User: The target is a bacterial DUF4314 domain-containing protein, and the binder is a nanobody.

Target sequence: MSNKTSKFRPGDIVRVLNGVRDPDFQANIGGWSGKVEEVDLIEDGSWLYTIVWDQDTLSVAGDDYESECERNNLDFERIYLEEKDLELIIISGSDNNDSFLA

Starting nanobody: QVQLQESGGGLVAAGGSLRLSCAASGNTIGIRTTGWYRQAPGKERELVASIISGGYANYADSVKGRFTISRDNAKNTVYLAMASLKPEDTAVYYCAAANSRGSSFWGNDEEDYDYWGQGTQVTVSS

Predicted structure:
């Protein structure tokens, strides 16, 4: 019984691993971060995550990324990425530490 | 509003191939899932294949290995490449799209789909 439990859950803050490219138009998205919105199991048994980009990421991505998403009929605020492309930064709930203050 | 236009249906001999197209227009940014359904005479409509952005796809068991769903993001078009066609593939094929999934990611429940095309007939002669 592999992969019954996903590595991340809704509310977790994750970062895209170095070297990962946007699967739709191949932009380098390594180091980008956001919040897990949804977690889904795909047919091959892998976990797929809906990631909502954080404000810092959207600022770095800039108008060029937004325009490219619009040209491709994609939501620039969200992306689907596989578990292997992500790492955890903050556990869901985000009030487990003093990240806002420290 | 989203409009879906199917094309590519027709008559083909068993063992042949067809490619269906589904061109989407309107405000499509919110579409999460696009799928192909089919309905043979006297049968319930069934999911054939579905796809989301990033190219992740799901298939009915009856078509795995023979059909391939794909999308061209810039053209806002989803394709269904059908190979090794059999007489039992004869049906009206409908393109459908969902803003959000229902209770499951791939959604086999047609009530989860918000937009539907008019359908295109595929007839496979024996």

What is the site like?

Model: It is largely acidic. The target's Asp22, Asp24, Glu38, Asp40, Glu43 and Glu82 lie among nonpolar surfaces from Ile42, Leu48, Leu74 and Tyr80. All structures and binding outcomes here are computed, not measured. Numbering runs sequentially along each chain, without an antibody scheme. Each mutant alters the parent sequence, the best nanobody so far.

User: What do p.Ile52Val and p.Gly54Arg do in CDR2?

Model: Predicted binding is reduced. In the parent sequence, Ile52 rests against target Tyr80, and the Gly54 backbone hydrogen-bonds to target Asp24. The mutant has no reliable modelled placement, so neither substitution can be singled out.

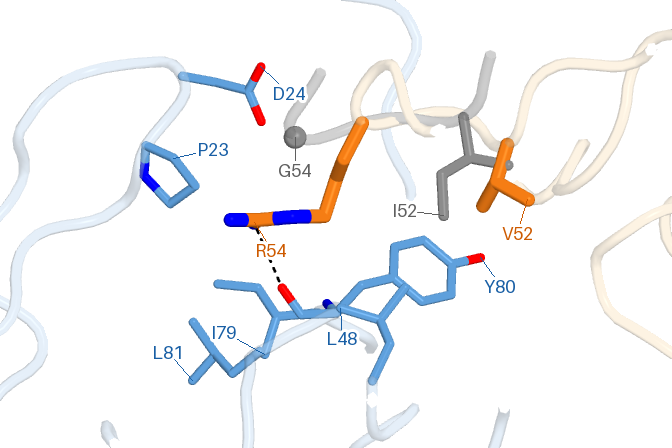
Substitutions p.Ile52Val and p.Gly54Arg near target Asp24 and Tyr80, with old side chains gray, new ones orange and target residues blue. In every panel, a dashed line is a polar contact in that particular model; the text goes by what most predictions agree on, which may be fewer bonds.

User: And p.Ile52Leu alone?

Model: It is computed to be strongly unfavorable, with no dependable binding geometry. Leucine matches isoleucine in size but branches farther from the backbone, so shape may matter beside target Tyr80.

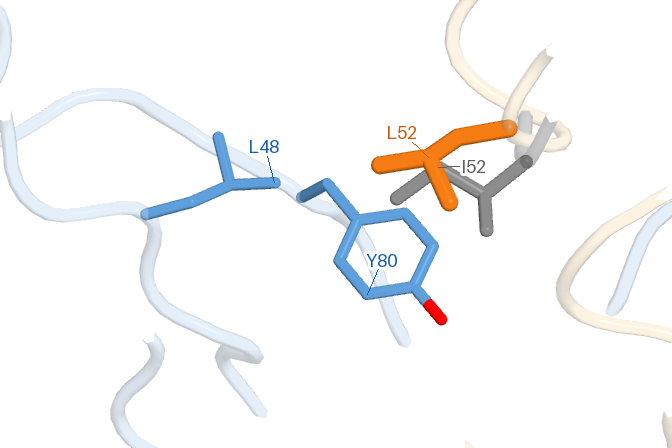
Substitution p.Ile52Leu beside target Leu48 and Tyr80.

User: What about p.Tyr56Leu in CDR2 with p.Phe105Trp in CDR3?

Model: Predicted binding is greatly reduced. Binder Tyr56 lies against target Ile42, Leu48 and Glu82, hydrogen-bonding to the glutamate, while binder Phe105 meets target Asp40. Removing one ring or enlarging the other could spoil the fit, but the mutant's placement is uncertain.

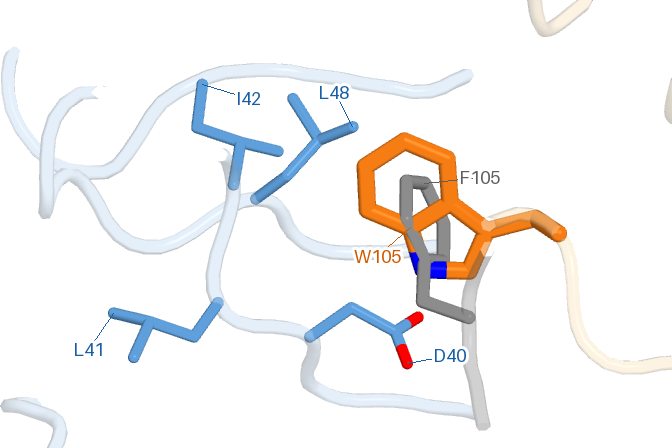
Substitution p.Phe105Trp, overlaid on the parent pose, near target Asp40 and Ile42.

User: How do p.Ile52Gly and p.Asn58Lys fare?

Model: The pair is computed to be very unfavorable. Glycine removes the side chain that meets target Tyr80. Binder Asn58 only grazes target Glu43, and without a trustworthy pose, any charge pairing by lysine remains unknown.

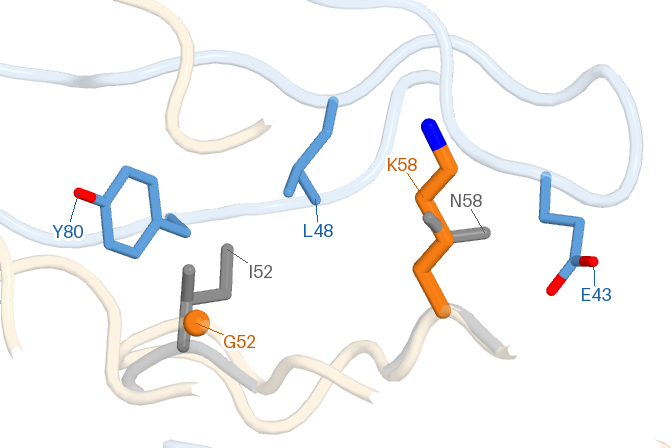
Substitutions p.Ile52Gly and p.Asn58Lys, overlaid on the parent pose, near target Glu43 and Tyr80.

User: What happens with p.Ser53Arg and p.Phe105Ile?

Model: Predicted binding is greatly improved, and this mutant becomes the parent sequence. In CDR2, Ser53 scarcely reaches the target. Arg53 forms salt bridges with target Asp22 and Asp24, lies against Leu74 and Tyr80, and hydrogen-bonds to Tyr65 and the backbones of Asp75 and Arg78. Its long stem and charged tip seem well suited to this partly nonpolar, acidic patch. Binder Ile105 keeps contact with target Asp40, adds a backbone hydrogen bond to it and reaches Tyr80, so either substitution may contribute.

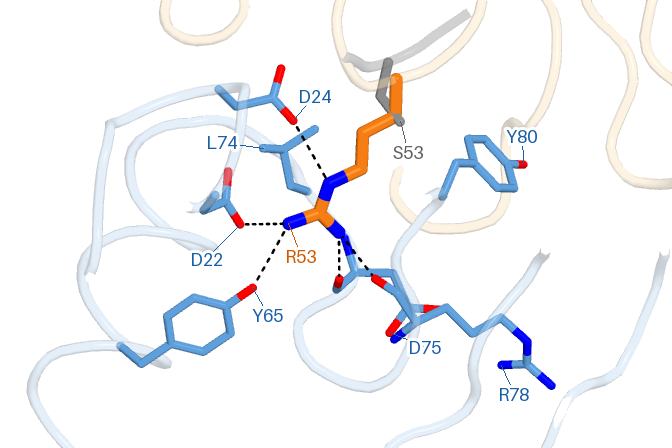
Substitution p.Ser53Arg among target Asp22, Asp24, Tyr65 and Tyr80.

User: And p.Ile29Leu with p.Ala57Gly?

Model: Predicted binding is essentially unchanged, so neither is kept. In CDR1, Leu29 retains isoleucine's contacts with target Asn73 and Leu74 but not Asp75. In CDR2, Gly57 gives up only a glancing contact with target Glu43.

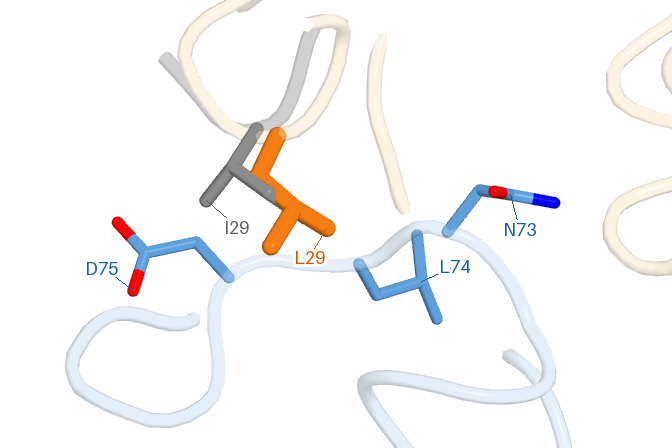
Substitution p.Ile29Leu beside target Asn73, Leu74 and Asp75.

User: What follows from p.Gly54Ala and p.Tyr56Ala?

Model: Together they are computed to be strongly unfavorable, and no convincing complex emerges. Ala56 lacks the ring that covers target Ile42 and Leu48, while a methyl group at binder position 54 might disturb the backbone's approach to target Asp24.

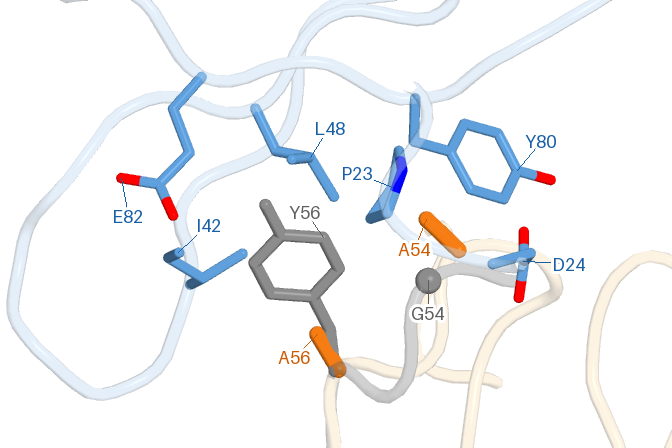
Substitutions p.Gly54Ala and p.Tyr56Ala, overlaid on the parent pose, near target Asp24, Leu48 and Glu82.

User: How about p.Tyr56Lys with p.Arg101Gly?

Model: Predicted binding is sharply reduced. Lys56 still touches target Ile42 and forms salt bridges with Asp44 and Glu82, but loses Leu48. In CDR3, Gly101 forfeits arginine's salt bridges to target Glu38 and Asp40. Binder Ile52 also loses target Tyr80, and binder Arg53 its bond to target Tyr65. The new charge pairs apparently cannot compensate.

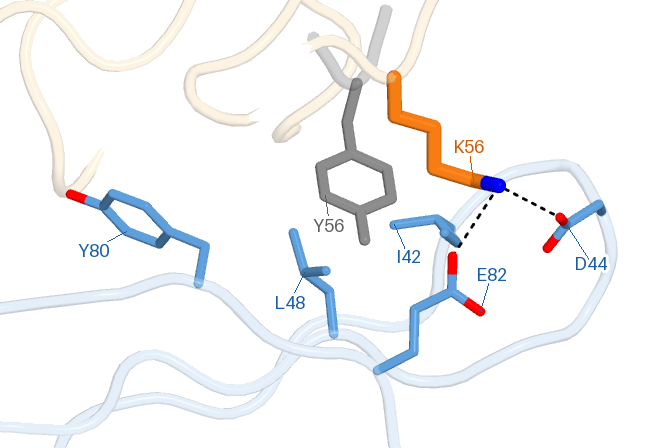
Substitution p.Tyr56Lys near target Ile42, Asp44, Leu48 and Glu82.

User: What do p.Ile52Val and p.Tyr59Arg give?

Model: The pair is computed to be favorable, and both enter the parent sequence. Val52, branched like isoleucine, stays against target Tyr80. Where CDR2's Tyr59 merely brushes target Glu43, Arg59 makes a salt bridge and a backbone hydrogen bond, a plausible source of the gain. Binder Tyr56 trades its hydrogen bond to target Glu82 for contact with Tyr80, and binder Trp106 reaches target Leu48. Valine's acceptance here also casts suspicion on the earlier p.Gly54Arg.

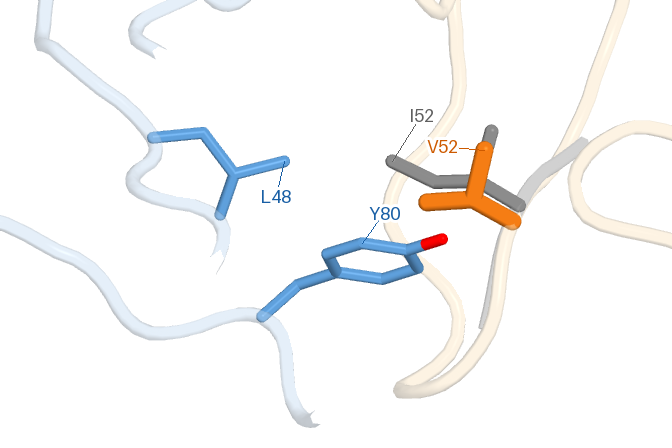
Substitution p.Ile52Val beside target Leu48 and Tyr80.

User: And p.Arg53Tyr with p.Gly54Ile?

Model: Predicted binding is greatly reduced, and the binding geometry is unresolved. Tyrosine cannot replace arginine's salt bridges to target Asp22 and Asp24, and isoleucine may crowd the spot where glycine bonds to Asp24.

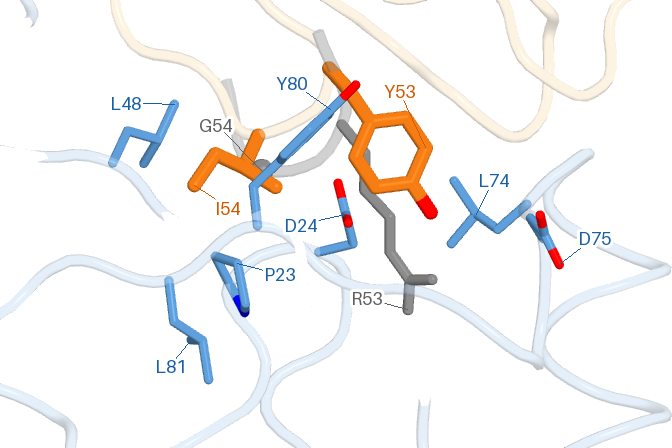
Substitutions p.Arg53Tyr and p.Gly54Ile near target Asp24, Leu74 and Tyr80.

User: What about p.Asn58Val and p.Trp106Val?

Model: This mutant is computed to be very unfavorable. In CDR3, Trp106 covers target Ile42 and Leu48 and hydrogen-bonds to the Leu41 backbone, whereas valine hardly reaches that strand. Binder Val58 gains contact with target Ile42 and Glu43, seemingly too little to make up for it.

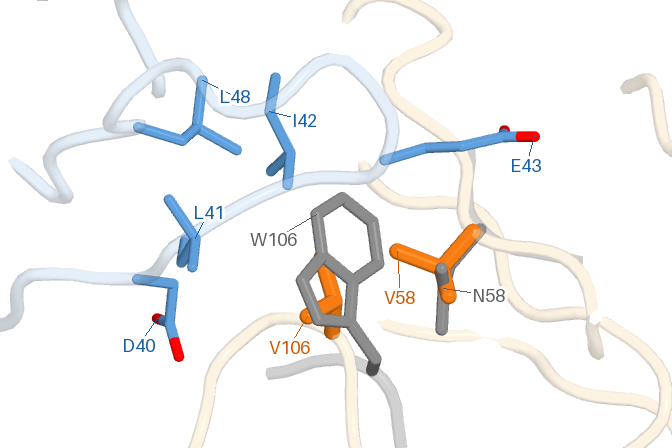
Substitutions p.Asn58Val and p.Trp106Val near target Leu41, Ile42, Glu43 and Leu48.

User: What does p.Arg59Phe do alone?

Model: Predicted binding is much reduced. Phenylalanine only skims target Glu43, losing the salt bridge and backbone hydrogen bond, and binder Tyr56 slips off target Tyr80. This isolated substitution supports a contribution from Arg59 itself.

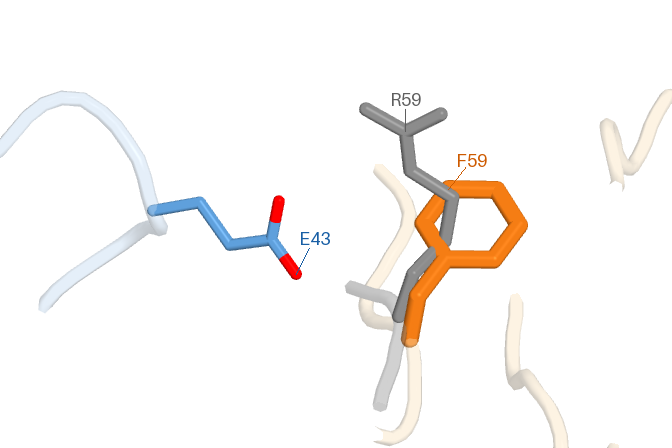
Substitution p.Arg59Phe beside target Glu43.

User: And p.Ala57Phe?

Model: Predicted binding is improved, and Phe57 joins the parent sequence. Alanine grazes target Glu43, and phenylalanine only grazes Ile42 and Glu43, so the contacts do not explain the gain.

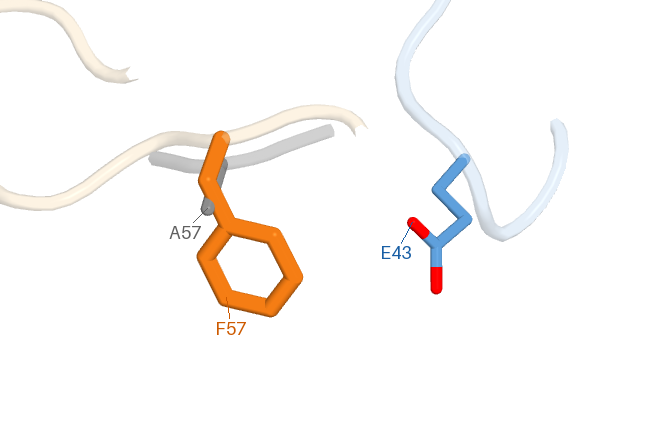
Substitution p.Ala57Phe beside target Glu43.

User: How do p.Tyr56Phe and p.Arg59Lys fare?

Model: They are computed to be strongly unfavorable, although both are conservative. The parent sequence sets Tyr56 against target Leu48, Tyr80 and Glu82, and pairs Arg59 with target Glu43. Tyrosine's hydroxyl or arginine's broad charged tip may matter, but the mutant cannot be placed reliably.

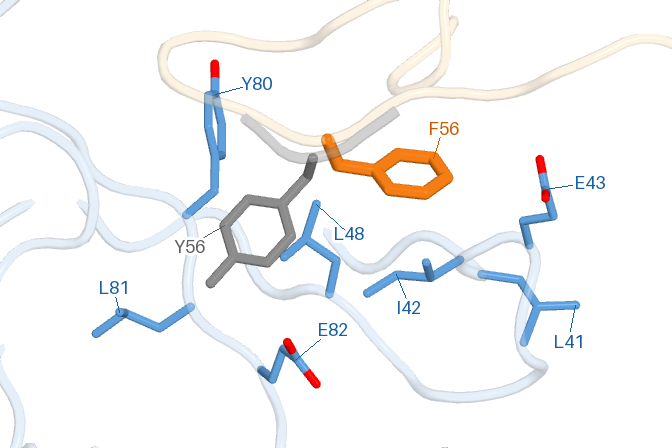
Substitution p.Tyr56Phe, overlaid on the parent pose, near target Leu48, Tyr80 and Glu82.

User: What about p.Gly102Ser and p.Asn108Arg in CDR3?

Model: Predicted binding is about the same, and the parent sequence stays. Neither original residue touches the target steadily, nor does Ser102. Binder Arg108 gains a salt bridge to target Asp40 while binder Arg101 loses its own, which suggests an even trade.

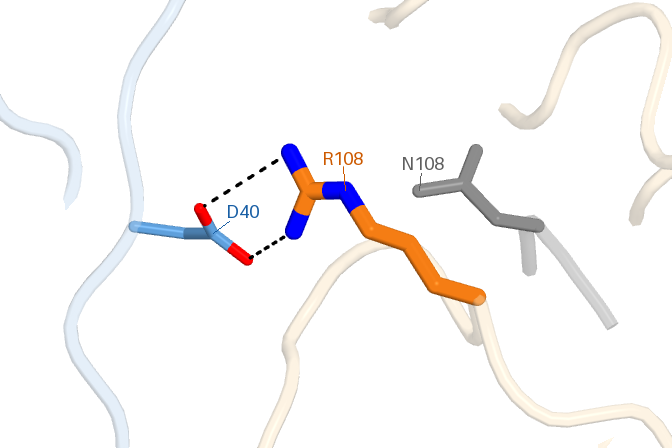
Substitution p.Asn108Arg beside target Asp40.

User: And p.Trp106Leu?

Model: It is computed to be roughly neutral and is not kept. Leucine retains contact with target Ile42, loses Leu48 and the Leu41 hydrogen bond, and gains a backbone hydrogen bond to Asp40. Being longer than valine, it may supply enough nonpolar reach.

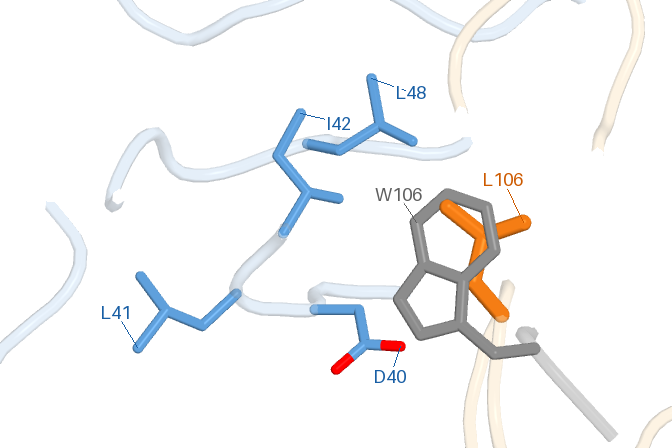
Substitution p.Trp106Leu near target Asp40, Leu41, Ile42 and Leu48.

User: Which design is best overall?

Model: The one carrying p.Ile52Val, p.Ser53Arg, p.Ala57Phe, p.Tyr59Arg and p.Phe105Ile. Its predicted binding is greatly improved over the start, and its interface is modelled with confidence.

Final nanobody: QVQLQESGGGLVAAGGSLRLSCAASGNTIGIRTTGWYRQAPGKERELVASIVRGGYFNRADSVKGRFTISRDNAKNTVYLAMASLKPEDTAVYYCAAANSRGSSIWGNDEEDYDYWGQGTQVTVSS

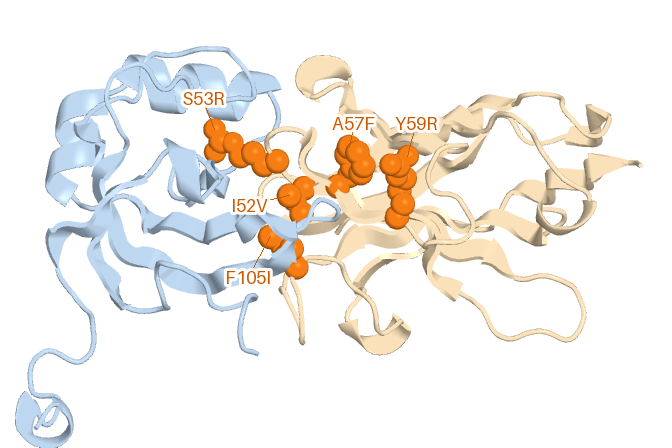
The whole final complex, with the target pale blue, the binder pale orange and side chains that differ from the start as orange spheres.

User: What does this target want from a binder?

Model: The predictions favor arginines placed against specific acidic groups: binder Arg53 at target Asp22 and Asp24, binder Arg59 at target Glu43, and binder Arg101 at target Glu38 and Asp40. Adding another near Asp40 brings no evident gain.

They also favor closely fitted nonpolar contacts. Binder position 52 suits valine or isoleucine against target Tyr80, which binder Tyr56 and Ile105 also touch. Position 106 suits tryptophan or leucine over target Ile42, and phenylalanine is preferred to alanine at 57 for unclear reasons.

The clearest things to avoid are leucine at 52 and phenylalanine at 59. Replacing binder Arg53, Gly54, Tyr56 or Arg101, or shrinking 106 to valine, also accompanies reduced predicted binding, though that evidence comes only from paired substitutions.